# Fitting a nanobody to a PadR regulator domain

Small side chains make an awkward surface to grip. This site on the target, a transcription regulator PadR N-terminal domain-containing protein from the Terrabacteria group, offers helices rich in alanine and leucine, some exposed loop backbone and a few charges. A binder has to cover the nonpolar surface while accommodating the polar groups around it.

Target sequence: MARTMSEPTYFILAALLDGPSHGYGVIKLAEQESGGRVRLAVGTLYGALDRLAGAGLVELDREETVQGRPRRYYRITPAGREAVTAEAERMRQAARAVTRRISPRTAQA

Starting nanobody (VHH): QLQLVESGGGLVQAGGSMRLSCAASRNVEYLFIGWHRQAPGKQRELVAKIYRKYIYYADSVKGRFTISRDNTKNTVYLQMNSLKVEDTAVYYCAALSLANLKLYWGQGTQVTVSS

Predicted complex (target, then binder):
């Protein structure tokens, strides 16, 4: 069955679960937690964040100046948290369908 | 892929009501779907959006507009009450797919509020 959420979107939202983060922080955490599979260019990330914000899954938390440049922090909304949590549960159920079948039962039984 | 078709627009007097419909080619329960509008010479703006139990309204329409969803008909509605001349715009239905982060837009429906 096709996924309802892309892997990059999943890890972007997941990166915001512990609190607000800026773009570089999201890129770094997404790469780390995906085992290197999700490597986001800065422009791709901010395009994704704009789309997710338009949908109400993230929102601007604050903007500050770092070394003379604006830095935007995003936070996940309750709707975003629900979306990523639902996807995590879908993946857990899909994984159990496989691991249940390849986990040998005792042949002695 | 995802198709959205708006209907229900037209001419209405200020103070009146109108209901817009957005029919989707897929189940709407888990879509991030909403209404945007664009008045002549202005930027397109979000009016309302719905995802499962989460609903948002722009400040300019709170208390006057209601977004709702009928999952059996794959349709999202915008009930517009107490209409004002400044509500005149082309209203667009839009949905975000989380599978590819693409926005899908309907064709738009004209709403004209006359004084």
């Amino acid at each position: 069955m096709a996924r309802t959420m892309s892997e990059p979107t999943y890890f972007i939202l997941a990166a915001l679960l512990d609190g607000p983060s800026h773009g570089y922080g999201v890129i770094k955490l997404a790469e780390q937690e995906s085992g290197g599979r999700v490597r986001l260019a800065v422009g791709t990330l901010y395009g994704a964040l704009d789309r997710l914000a338009g949908a109400g899954l993230v929102e601007l938390d604050r903007e500050e100046t770092v070394q003379g440049r604006p830095r935007r922090y995003y936070r996940i909304t309750p709707a975003g948290r629900e979306a990523v949590t639902a996807e995590a549960e879908r993946m857990r159920q899909a994984a159990r369908a496989v691991t249940r079948r390849i986990s040998p039962r005792t042949a002695q039984a | 892929q995802l198709q959205l078709v708006e209907s229900g627009g037209g001419l209405v007097q200020a103070g009146g009501s109108m209901r817009l419909s957005c029919a989707a080619s897929r189940n709407v329960e888990y879509l991030f779907i909403g209404w945007h509008r664009q008045a002549p010479g202005k930027q397109r703006e979000l009016v309302a959006k719905i995802y499962r139990k989460y609903i948002y309204y722009a400040d300019s329409v709170k208390g006057r507009f209601t977004i709702s969803r009928d999952n059996t008909k794959n349709t999202v509605y915008l009930q517009m009450n107490s209409l004002k001349v400044e509500d005149t715009a082309v209203y667009y239905c839009a949905a975000l797919s989380l599978a590819n982060l693409k926005l899908y837009w309907g064709q738009g429906t004209q709403v004209t509020v006359s004084s």

Numbering runs sequentially along each chain and follows no antibody scheme. All structures and effects here are computed predictions, judged at the interface, rather than measurements.

At the start, the binder's CDR3 lays Leu96, Leu98, Leu101 and Leu103 against the target's N-terminal loop and its Ala48 to Leu57 stretch, which Phe32 of CDR1 also meets. In CDR2, Lys49 hydrogen-bonds to target backbone, while Tyr51, Arg52 and Tyr54 face the target helix bearing Glu82.

## 1. K102E

Taken alone, K102E is predicted to bind less tightly than the parent sequence. Binder Lys102 only grazes target Arg51, and with glutamate there the complex has no reliable pose. So marginal a contact does not explain the loss, and the mutation is dropped.

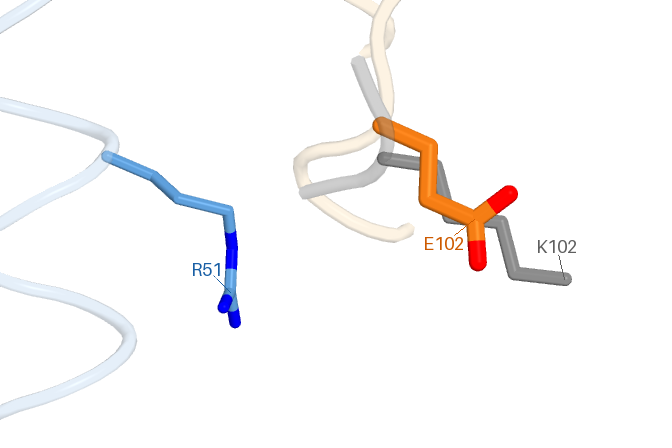
K102E beside target Arg51, with the old side chain in gray, the new one in orange and the target in blue. The close-ups each come from a single predicted structure, whose polar contacts are dashed; the discussion ignores those that don't recur across predictions.

## 2. R52D, L101N, L103N

After R52D, L101N and L103N, the predicted affinity is lower, so the parent sequence stands. Binder Arg52 had a salt bridge to target Glu82, while the leucines covered target Ala48, Arg51 and Leu52. The mutant cannot be placed with confidence. Charge repulsion and lost nonpolar contact are both plausible causes, but cannot be separated.

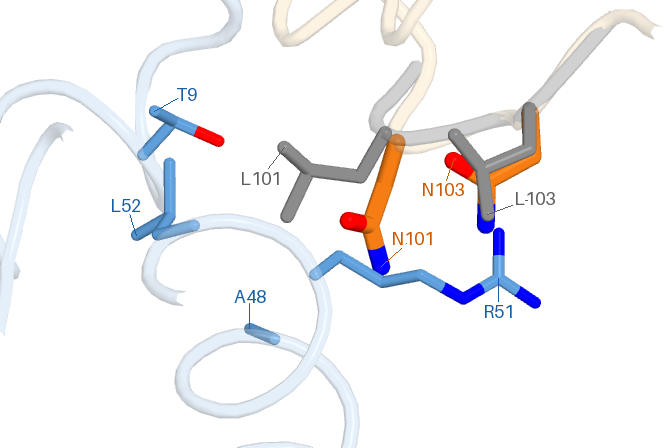
L101N and L103N laid onto the earlier pose, with target Thr9, Ala48, Arg51 and Leu52.

## 3. K53N, L96I, L98F

The K53N, L96I, L98F mutant is computed to be affinity-reducing. In the parent sequence, Lys53 brushes target Glu82, Leu96 rests on target Arg51 and Ala55, and Leu98 lies against target Met5 and Leu57. Reshaping the leucines may spoil the fit, but without a dependable pose no single mutation can be blamed. None is kept.

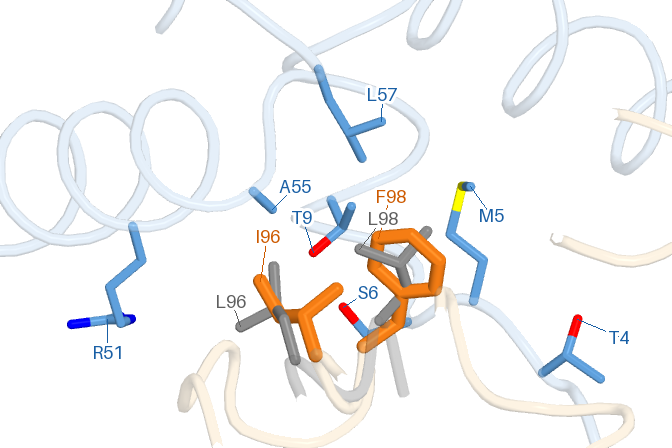
L98F and L96I with target Thr4, Met5, Ser6, Thr9, Arg51, Ala55 and Leu57.

## 4. F32V

With F32V, the modelled grip tightens greatly. Binder Phe32 touched target Ala55 and Leu57. Valine keeps only Ala55, and binder Lys49 gains a hydrogen bond to that alanine's backbone. The ring was probably too bulky to let its neighbours settle against the helix. This mutant becomes the parent sequence.

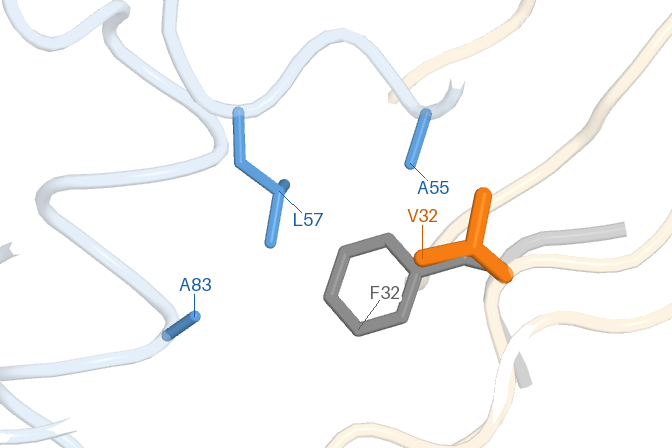
F32V with target Ala55, Leu57 and Ala83.

## 5. Y56D

Y56D is expected to make the nanobody bind about as well as before. Neither side chain at binder position 56 holds a steady target contact in this pose, which fits the indifference, although binder Lys49 loses its bond to target Ala55. Tyrosine stays.

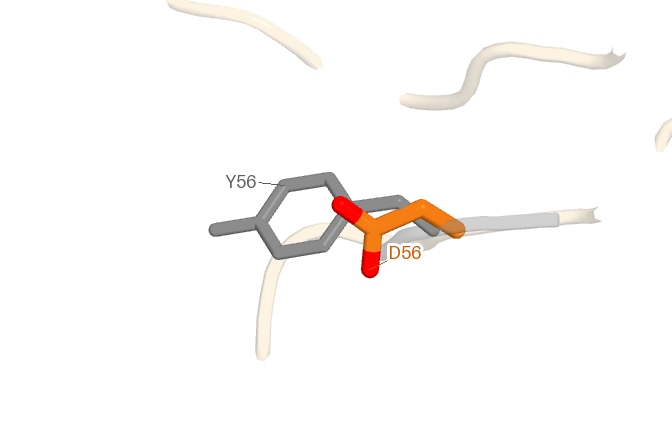
Y56D, with no target residue near enough to draw.

## 6. K49L

On its own, K49L is predicted to bind more tightly than the parent sequence. Binder Lys49 hydrogen-bonded to the backbone of target Gly54 and Ala55, whereas leucine sits against target Ala79, and the pose shifts. Binder Val32 moves from target Ala55 to Leu57, and binder His36 takes up Ala55. Binder Tyr51 leaves target Ala79, while binder Arg52 stops leaning on target Glu82 and nears the like-charged Arg90.

Nonpolar contact in the new pose apparently outweighs the lost bonds, perhaps because stripping water from a lysine is costly. K49L is carried forward.

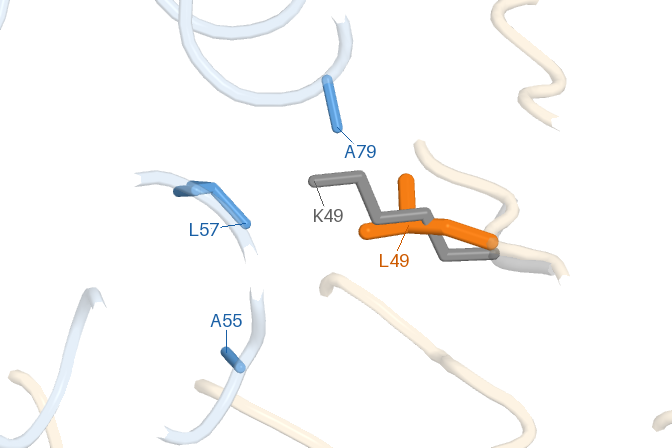
K49L with target Ala55, Leu57 and Ala79, the old binder laid onto the new pose.

## 7. Y30D, V32I, A99Q

After Y30D, V32I and A99Q, the computed affinity is far lower. Binder Asp30 keeps the tyrosine's contact with target Arg3 and adds Ala2, and binder Ile32 stays on target Leu57. Binder Ala99 rested on target Ala2, but glutamine merely skims Thr4 and Ser6. These modest changes do not explain so large a loss, and all three mutations are discarded.

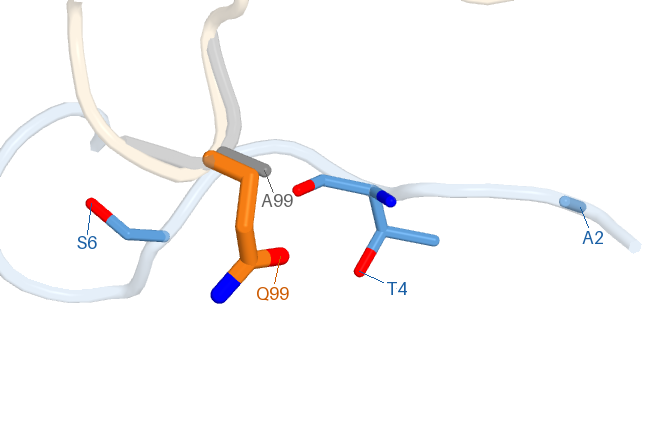
A99Q with target Ala2, Thr4 and Ser6.

## 8. K53E

K53E comes out as roughly affinity-neutral in the prediction. Neither lysine nor glutamate at this CDR2 position engages the target consistently, so the charge reversal presumably goes unfelt. The parent sequence is unchanged.

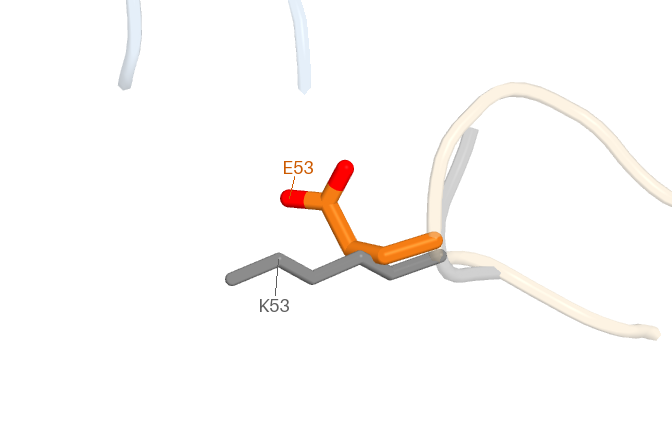
K53E, with no target residue within drawing range.

## 9. L49A

With L49A, the predicted grip loosens. Binder Leu49 reached target Ala79, while alanine barely reaches target Ala55. Binder Val32 slips from target Leu57 back to Ala55, binder His36 moves from Ala55 to Gly54, and binder Tyr56 loses target Pro78. Removing the lysine's charge thus seems insufficient, and nonpolar reach appears to matter too. Leucine stays.

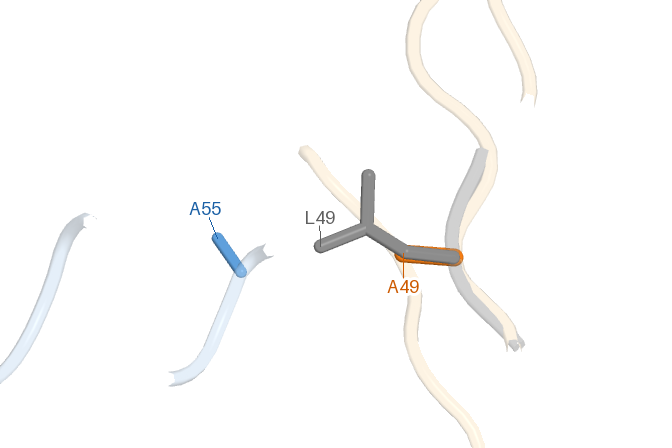
L49A with target Ala55, the old binder laid onto the new pose.

## 10. Y54I

Y54I makes little difference to modelled binding and is not adopted. Like the tyrosine, binder Ile54 lies against target Glu82. It adds target Ala86, while binder Leu103 loses target Ala55. An aromatic ring seems dispensable here.

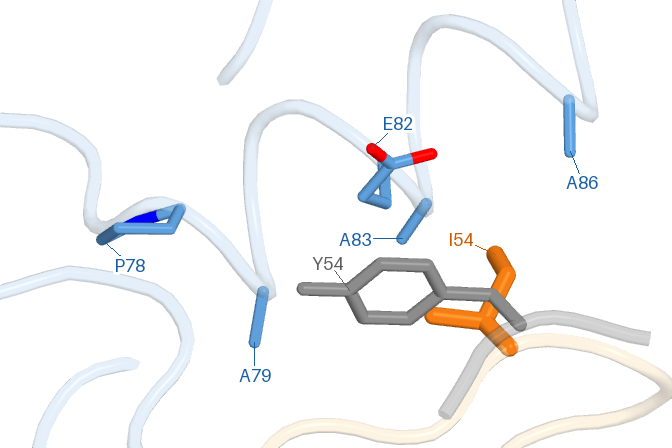
Y54I with target Pro78, Ala79, Glu82, Ala83 and Ala86.

## 11. L101I

By itself, L101I is expected to bind less tightly than the parent sequence. Binder Leu101 nestles against target Ala48, Arg51 and Leu52. Isoleucine trades the Arg51 packing for Thr9 but keeps the backbone hydrogen bond to Arg51. New backbone bonds from binder Leu98 and Ala99 to target Thr9 and Ser6 do not rescue it. Leucine's shape probably suits this spot better, and it is retained.

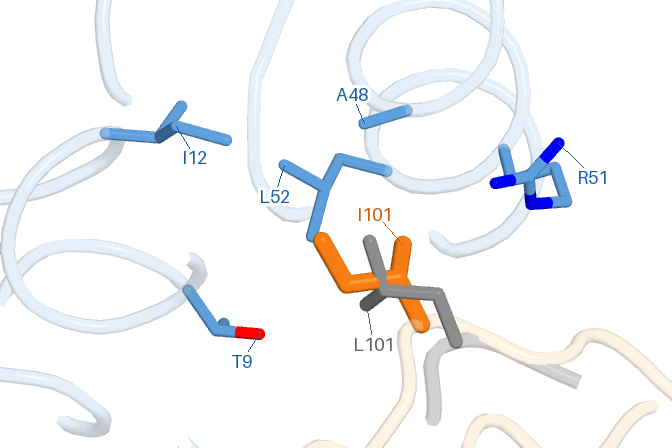
L101I with target Thr9, Ile12, Ala48, Arg51 and Leu52.

## 12. L98Y

After L98Y, the predicted affinity falls steeply. Binder Leu98 touches target Met5 and pairs its backbone with that of target Ser6. Tyrosine preserves this and also reaches target Thr9 and Leu57, while binder Tyr51 gains a hydrogen bond to target Glu87. However, binder Val32 loses Leu57, suggesting that the ring crowds out a useful neighbour. The parent sequence stands.

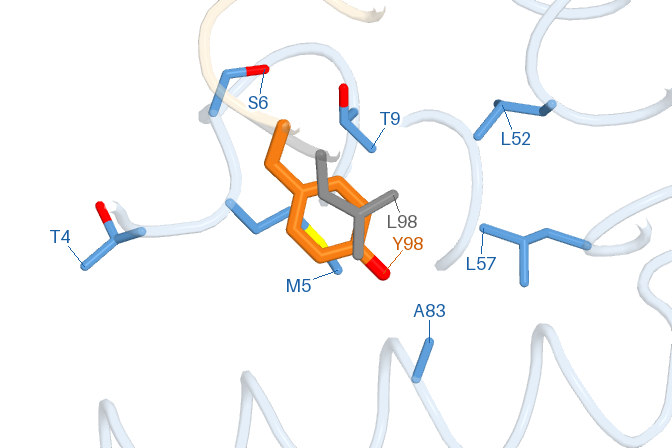
L98Y with target Thr4, Met5, Ser6, Thr9, Leu52, Leu57 and Ala83.

## 13. Y56L

Y56L is computed to make the nanobody bind far worse, and is dropped. Binder Tyr56 now covers target Pro78 and Ala79, whereas leucine only brushes Ala79. This position tolerated aspartate before K49L, so the shift in pose seems to have given the ring a job.

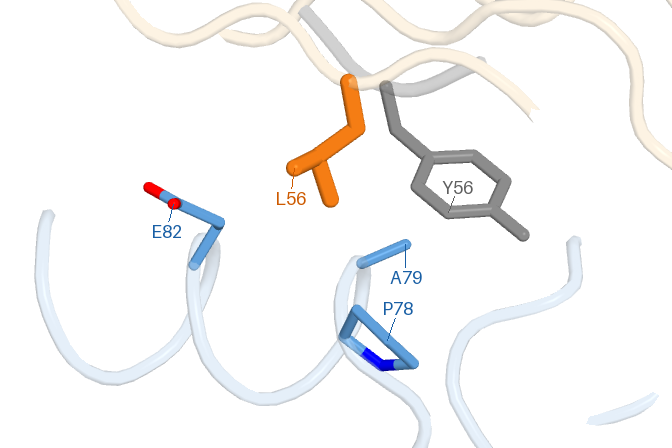
Y56L with target Pro78, Ala79 and Glu82.

## 14. Y54D

The prediction classes Y54D as affinity-reducing. Binder Tyr54 lay against target Glu82, and aspartate replaces that contact with a nearby negative charge. Since isoleucine was tolerated, repulsion and lost nonpolar surface are likelier causes than lost aromaticity. The mutation is not kept.

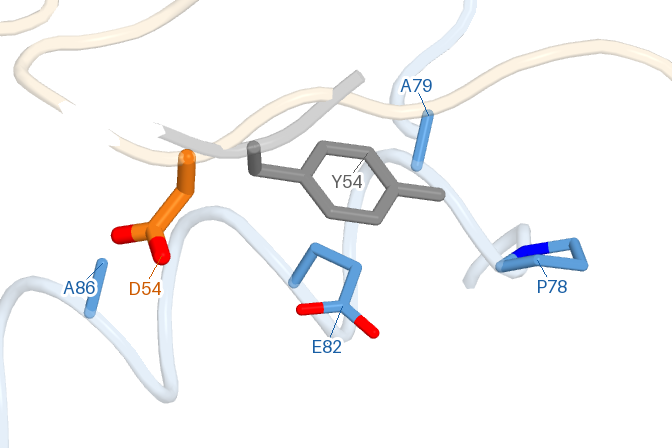
Y54D with target Pro78, Ala79, Glu82 and Ala86.

## 15. L98F

With L98F alone, the modelled grip loosens. Binder Phe98 keeps leucine's contacts with target Met5 and Ser6 and adds Thr9, Leu13, Leu57 and Ala83. As with tyrosine, binder Tyr51 bonds to target Glu87 and binder Val32 loses target Leu57. Both rings touch more of the target yet seem to fit worse, so leucine remains.

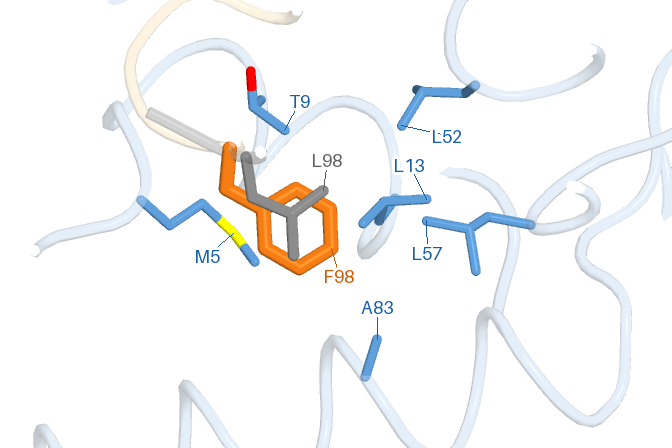
L98F with target Met5, Thr9, Leu13, Leu52, Leu57 and Ala83.

## 16. Y51H, Y54F, K102E

Together, Y51H, Y54F and K102E are predicted to make the nanobody bind better. Binder His51 keeps the tyrosine's contact with target Ala83 and now both touches and hydrogen-bonds to Glu82. Binder Phe54 extends from target Glu82 onto Pro78 and Ala79, while binder Glu102 gives up the lysine's glancing contact with target Arg51.

Binder Arg52 no longer sits near target Arg90, though binder His36 and Tyr56 lose target Ala55 and Pro78, respectively. A better fit around Glu82 is a plausible explanation, but the credit belongs to the set, and all three are kept.

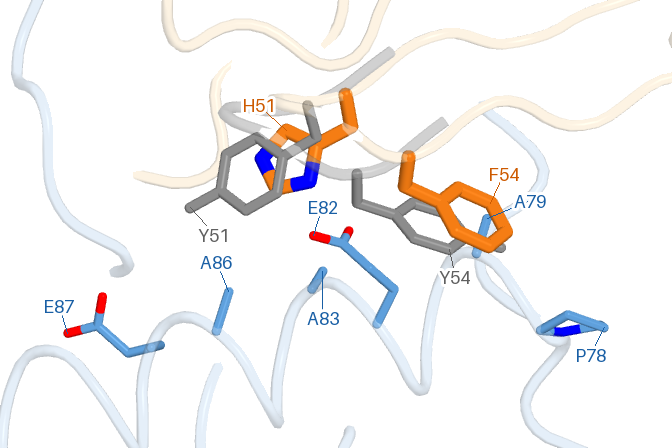
Y54F and Y51H with target Pro78, Ala79, Glu82, Ala83, Ala86 and Glu87.

## What this target wants

The best design carries F32V, K49L, Y51H, Y54F and K102E. Its interface is confidently modelled, and it is predicted to bind far better than the start.

Final sequence: QLQLVESGGGLVQAGGSMRLSCAASRNVEYLVIGWHRQAPGKQRELVALIHRKFIYYADSVKGRFTISRDNTKNTVYLQMNSLKVEDTAVYYCAALSLANLELYWGQGTQVTVSS

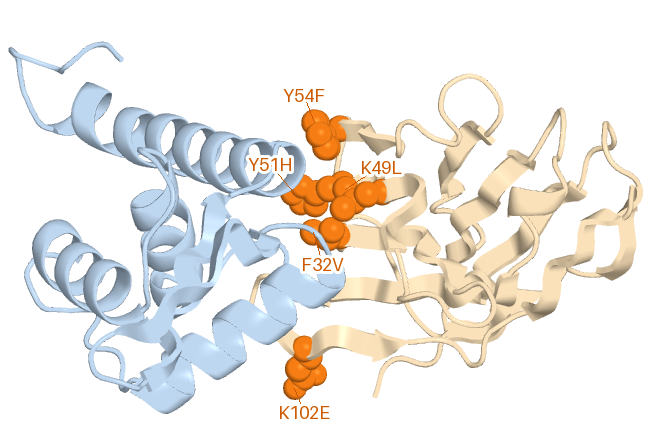
The final complex, with the target in pale blue, the binder in pale orange and side chains that differ from the start as orange spheres.

The predictions favor nonpolar side chains sized to their places. On the binder, that means a compact Val32 against target Leu57 and a longer Leu49 reaching target Ala79. In CDR3 they favor Leu98 on target Met5, its backbone paired with Ser6, and Leu101 against target Thr9, Ala48, Arg51 and Leu52. Binder Leu96 and Leu103 cover target Ala55, though neither is tested alone.

Along the target's Glu82 helix, the favored binder keeps Tyr56 and an uncharged, largely nonpolar residue at 54. Its His51 supplies a hydrogen bond, with support only from a combined mutant.

The predictions argue against aromatic rings at binder positions 32 and 98, lysine or alanine at 49, aspartate at 54, leucine at 56 and isoleucine at 101. Extra contacts are no guarantee of a better fit, and a position that looks idle deserves another look whenever the pose moves.